The target is a polyketide cyclase/dehydrase from Bacillaceae, possibly a single domain of it: MKFCFELLVNTSPEKVWKLYADVNRWYQWDSKLKKITLEGNFSIGSTGTIEVESQPLVPYEIVNVQENKSFCTKTTIPSFGEIYFNHEITKVYEKCTIKHTVELKDGKANEHSINLLKNLFSDVPKAVLSIKELVEN

The starting binder is a nanobody, numbered sequentially rather than by an antibody scheme: QVQLVESGGGLVQPGGSLRLSCAASGFRLLFYDMYWVRQAPGKGPEWLSHMDALTGDTKYTDSVKGRFTISRDNAKNTLYLQMNSLKPDDTAVYYCVAVPIFDPDLKYWGQGTQVTVSS

Modelled complex:
Amino acid sequence: MKFCFELLVNTSPEKVWKLYADVNRWYQWDSKLKKITLEGNFSIGSTGTIEVESQPLVPYEIVNVQENKSFCTKTTIPSFGEIYFNHEITKVYEKCTIKHTVELKDGKANEHSINLLKNLFSDVPKAVLSIKELVEN
Amino acid sequence: QVQLVESGGGLVQPGGSLRLSCAASGFRLLFYDMYWVRQAPGKGPEWLSHMDALTGDTKYTDSVKGRFTISRDNAKNTLYLQMNSLKPDDTAVYYCVAVPIFDPDLKYWGQGTQVTVSS
């Protein structure tokens, strides 16, 4: 199961990518972010932690990186499933769309796991809008 | 920060009932596996009950099974322990413990509340 939010942005994919590829810039568009770390480069297999307001500290792994196009992180819930946070930039003529997706894989869908995923997604539309505002001035 | 505050302890006669509350702040219970643990004088901690965050399943140790009921209220961000048919052997300090679903090596403890079962 998944939630996504997509928005057309009047910018180049490269401008958006600069906000993704340096995790220290995530503070500029994720207003609820308290702390983020990444060990090593912004590349597949690199791990870190993220702490968001009212949520626990979350370990993550980068599982996909396509420069100027997409990246994905994964967080494991031991003995239950995996949550994927996907970020896509799609060029549309002189503009692009930005799509953020939160997906639970291999975990059972029930009222508790749906509520978990809904909570993890709750600030995603605001984050996407903040990216739009930053890159459009 | 994660904070847990237990309440509802006190003195009760054998056969009586109490309901303990554990009020959580700084986080949402939906991200945590929750436990009740008690420690009687001169004994080690006893892990009484567990509530799984993602299934809602409950488990109990044999000494309290059928007498104690764990529950939660997500709107109030509060965990409960309903204790019925209390016995003198239930006398202890009772703690709630929160364990993040993403990192089960971390454990957050409340301050505890005293329960005394005596004539």

The site on the target spans a loop-and-strand segment from S54 to P59, a patch comprising T75 to P78, F80 and I83, and a helix bearing H112, L116, N119 and L120, preceded by N110. The binder's CDR1 initially bridges P56 and the helix through L30, F31 and Y32. In CDR2, L54 rests against the target's I77, F80 and L116, while I101, F102 and P104 of CDR3 cover the region around I77.

All structures and effects on binding are computed, reflecting a prediction model's assessment of the interface rather than any measurement. Each round mutates the reference, the best design so far, and is compared with it.

## Round 1: L30M and F102I

With L30M and F102I, the binder is predicted to bind far more weakly. In the reference, L30 lies against the target's L116 and N119, and the F102 ring touches P56, V58, T75, I77 and I83. The variant cannot be placed reliably. Losing the broad ring is a plausible cause, but the mutations cannot be separated.

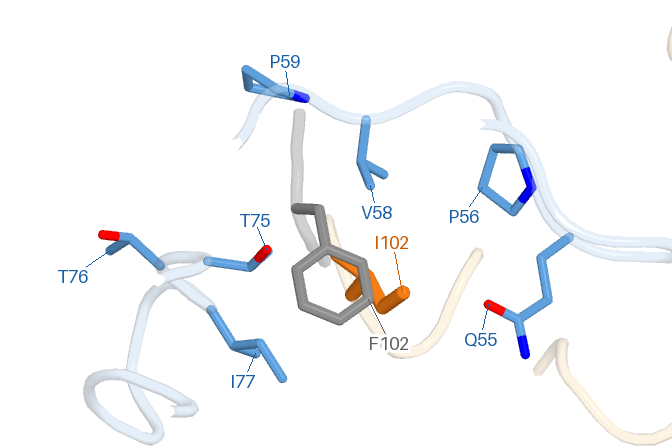
F102I near target Q55, P56, V58, P59 and T75 to I77, with the old side chain gray, the new one orange and target residues blue. The close-ups each come from a single predicted structure, whose polar contacts are dashed; a bond that most other predictions lack is treated as absent in the text.

## Round 2: R28K and I101D

R28K and I101D together weaken predicted binding sharply, leaving no dependable model of the complex. R28 only grazes the target's S54 and N119, whereas I101 sits against I77 and L116. Placing a charge between those hydrophobic residues is probably the costlier change.

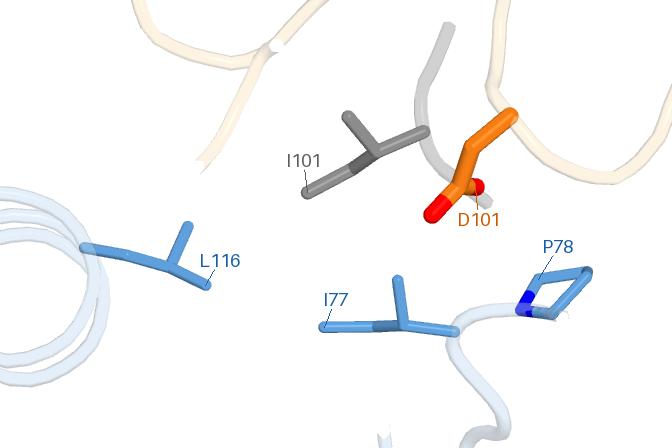
I101D, laid onto the earlier design's pose, beside target I77, P78 and L116.

## Round 3: I101L and F102Y

Much weaker binding is predicted for I101L with F102Y, and the binder's position becomes uncertain. Both changes look conservative, one moving a branch point and the other adding a hydroxyl. The surface around the target's I77 may therefore be sensitive to shape, polarity or both.

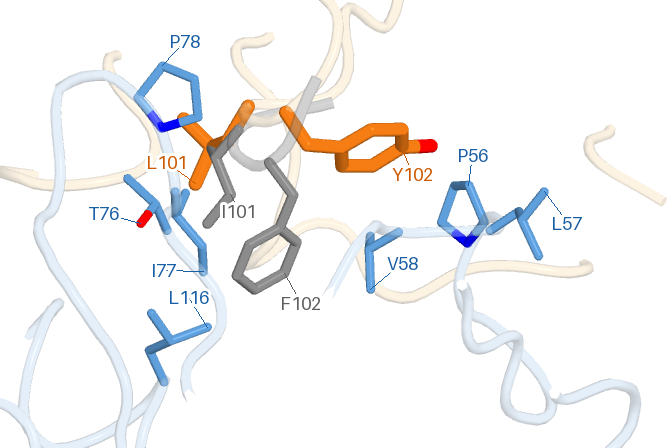
I101L and F102Y near target P56 to V58, T76 to P78 and L116.

## Round 4: G26I

G26I, in CDR1, is predicted to bind more tightly and becomes the reference. Glycine hardly reached the target's S54, whereas I26 hydrogen-bonds to it through the backbone, and neighbouring F27 now lies against S54, Q55 and P56. Replacing flexible glycine may settle the loop in a useful conformation. The gain comes despite losing the bond from framework R72 to the target's H112 and F102's contact with I83.

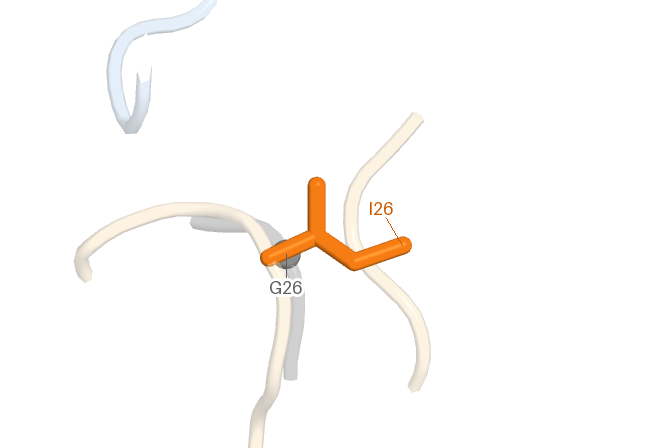
G26I, with no target residue close enough to be drawn.

## Round 5: F31I

F31I alone produces a large fall in predicted binding. F31 spans the target's Q55 and P56 on one side and L116, N119 and L120 on the other. With isoleucine, no reliable arrangement emerges, suggesting that a shorter, branched side chain cannot bridge loop and helix as the ring does.

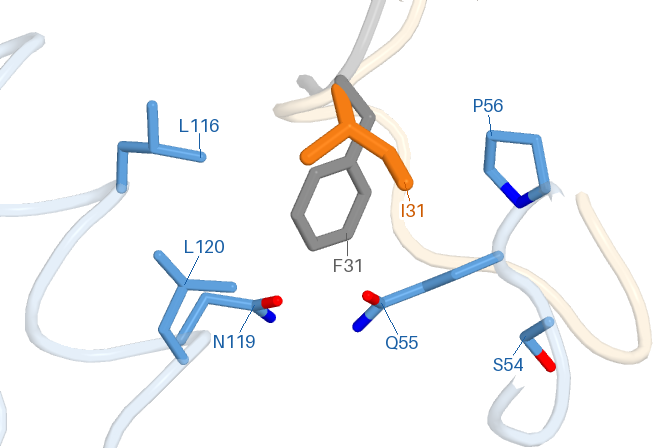
F31I among target S54 to P56, L116, N119 and L120.

## Round 6: Y32G and T55F

The pair Y32G and T55F is predicted to bind far more weakly, and its placement is unresolved. Glycine removes the ring that met the target's P56, while phenylalanine adds bulk in CDR2 where threonine only brushed N110 and H112. Either could be responsible.

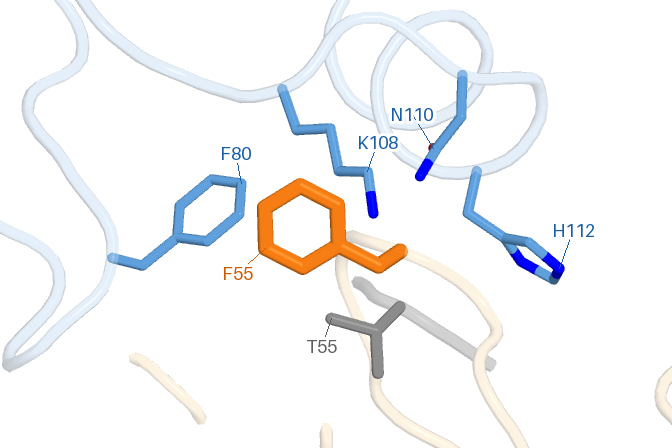
T55F near target F80, K108, N110 and H112.

## Round 7: D103T

Predicted binding tightens with D103T, which is carried forward. The CDR3 aspartate had no consistent partner, but threonine rests against the target's P59. An uncharged side chain with a methyl group plausibly suits the proline ring better than a carboxylate does.

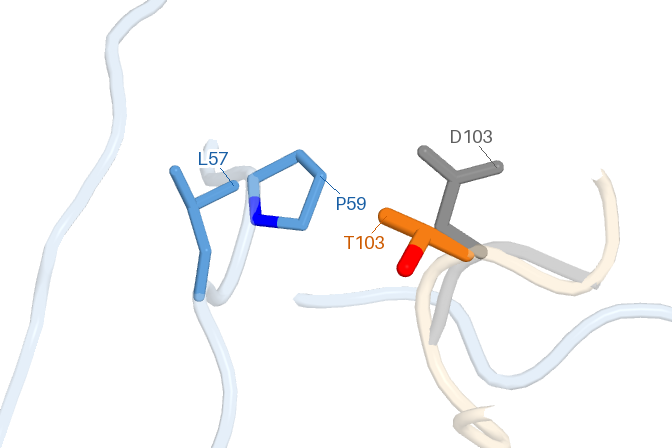
D103T beside target L57 and P59.

## Round 8: G56S and I101V

Combining G56S and I101V gives weaker predicted binding. The binder's S56 now touches and hydrogen-bonds to the target's H112, and L54 gains contact with S113. However, the shorter V101 keeps I77 but no longer reaches L116, a hydrophobic loss that may outweigh those additions.

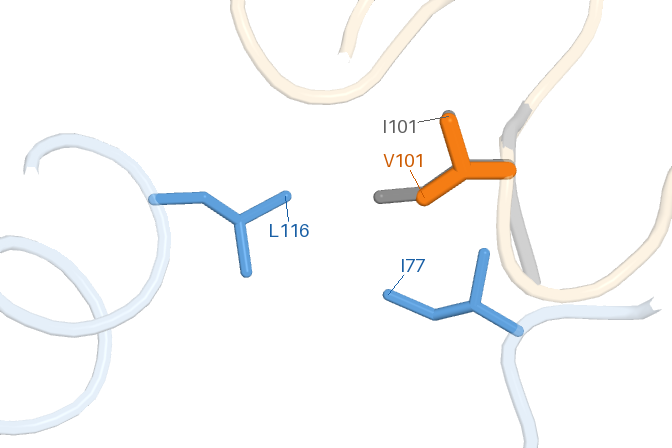
I101V beside target I77 and L116.

## Round 9: I26G

The reversion I26G is predicted to bind more weakly. In this comparison both residues merely skim the target's S54, yet with glycine F27 loses S54, Q55 and P56, although F102 regains I83. Isoleucine thus appears to act mainly by positioning its neighbour.

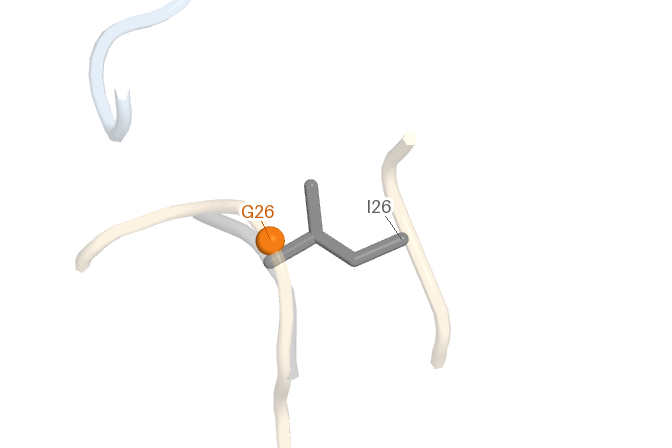
I26G, with no target residue near enough to show.

## Round 10: R28K and D52P

R28K with D52P is predicted to bind more tightly, and both enter the reference. K28 preserves the backbone-to-backbone hydrogen bond that R28 by now makes with the target's S54, and also packs against that residue. Position 52 has no steady contact before or after, so any effect of proline is presumably indirect, perhaps stiffening CDR2. Neither mutation can take sole credit, though lysine's tolerance here points further to I101D in round 2.

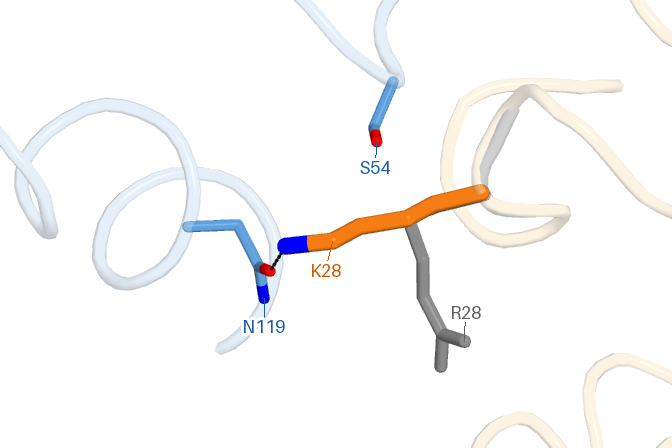
R28K beside target S54 and N119.

## Round 11: P100L

P100L lowers predicted affinity. Leucine still touches the target's P56, as proline did, but the binder's F31 and F102 both lose contact with it. The compact, rigid proline probably lets these rings gather around P56.

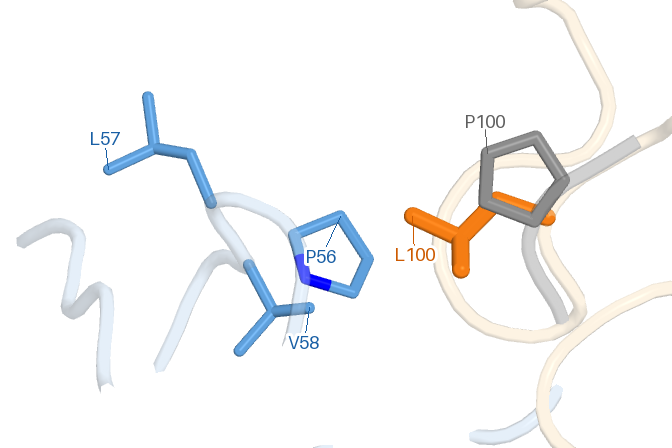
P100L near target P56, L57 and V58.

## Round 12: I101W

For I101W, the prediction is much weaker binding, with no trustworthy docked structure. Tryptophan is likely too bulky for the space isoleucine fills between the target's I77 and L116. Alongside the aspartate, leucine and valine variants, this suggests a closely defined fit.

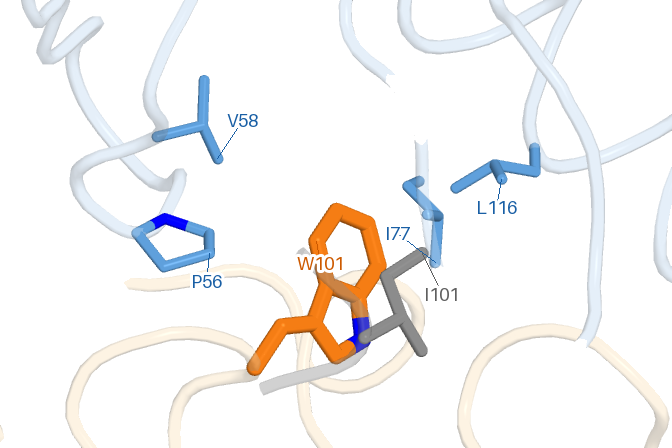
I101W near target P56, V58, I77 and L116.

## Round 13: L30I and F102L

L30I plus F102L is predicted to bind far more weakly. I30 retains the target's N119 but loses L116, while L102 retains V58, T75 and I77 but loses P56. K28 also stops packing against S54, although I26 gains a backbone hydrogen bond there. Both replacements remain hydrophobic, so reach and shape seem to matter.

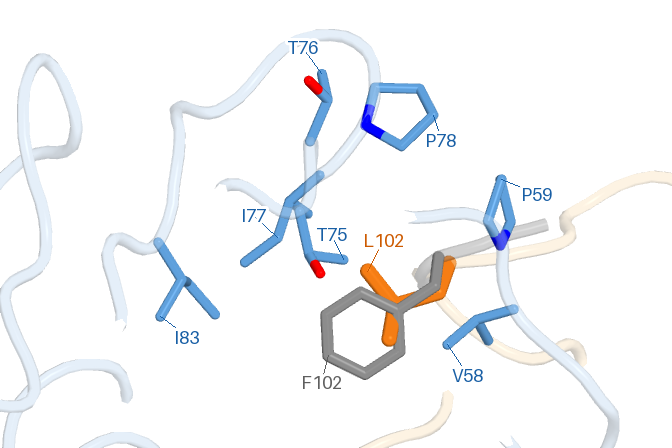
F102L near target V58, P59, T75 to P78 and I83.

## Round 14: I26G and L29S

Weaker binding is predicted when I26G accompanies L29S. Neither L29 nor S29 engages the target steadily, and G26 has no stable contact. F27 again leaves the target's S54, Q55 and P56, as in round 9, so the reversion may suffice to explain the result.

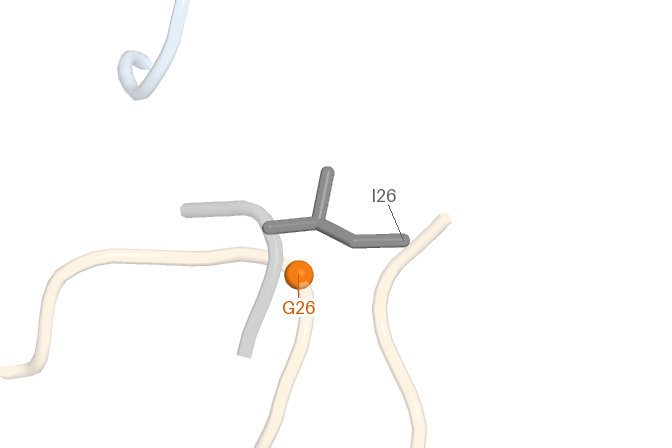
I26G, without any target residue in drawing range.

## Round 15: L54Y and F102I

Predicted binding drops steeply with L54Y and F102I, and the complex cannot be modelled with confidence. The binder's L54 had nestled against I77, F80 and L116, with a backbone hydrogen bond to N110. Tyrosine may crowd that site, but F102I also removes the CDR3 ring, as in round 1, so tyrosine's own effect is unknown.

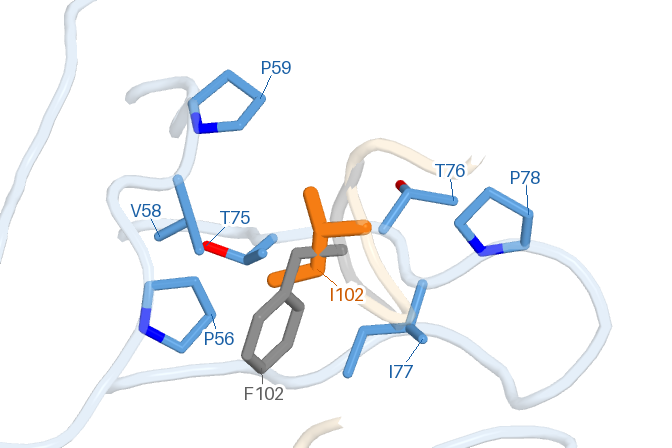
F102I near target P56, V58, P59 and T75 to P78.

## Round 16: I26T and L54T

The variant carrying I26T and L54T is predicted to bind more weakly. T54 keeps the target's I77, F80 and the bond to N110 but falls short of L116. T26 only grazes S54, and F27 loses its contacts as it did with glycine, while F102 regains I83. Merely replacing glycine at position 26 therefore seems insufficient.

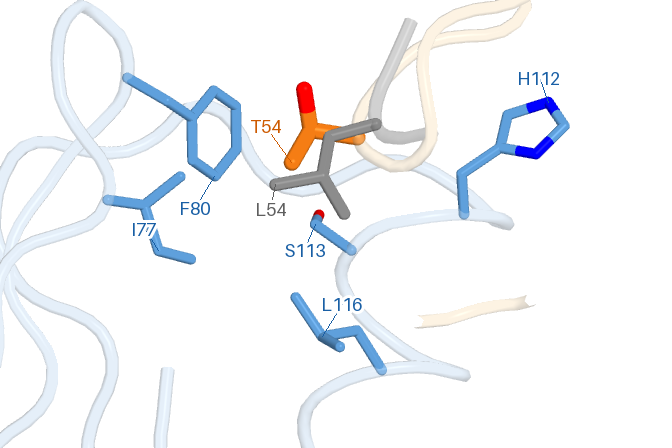
L54T near target I77, F80, H112, S113 and L116.

## What the predictions favor

The best design carries G26I, R28K, D52P and D103T, has a confidently modelled interface, and is predicted to bind far more tightly than the starting nanobody: QVQLVESGGGLVQPGGSLRLSCAASIFKLLFYDMYWVRQAPGKGPEWLSHMPALTGDTKYTDSVKGRFTISRDNAKNTLYLQMNSLKPDDTAVYYCVAVPIFTPDLKYWGQGTQVTVSS

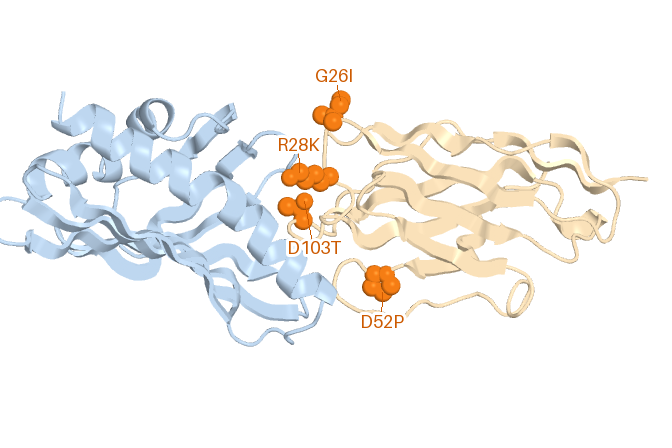
The final complex, with the target pale blue, the binder pale orange and side chains that differ from the start as orange spheres.

The predictions favor a closely fitted hydrophobic surface over the target's P56, I77 and L116. On the binder, this means an aromatic F31 bridging loop and helix, a medium-sized I101 between I77 and L116, and a compact P100 beside P56. Phenylalanine at 102 and leucines at 30 and 54 also appear preferred, although they were changed only in paired mutations, as was Y32.

At the edges, the predictions favor isoleucine at 26, which accompanies F27 packing along the target's S54 to P56, and uncharged threonine at 103 against P59. K28 and P52 are supported as a pair. They disfavor glycine at 26, bulk or probably charge at 101, loss of the ring at 31, and replacements that give up the target's L116, even when a hydrogen bond is gained elsewhere.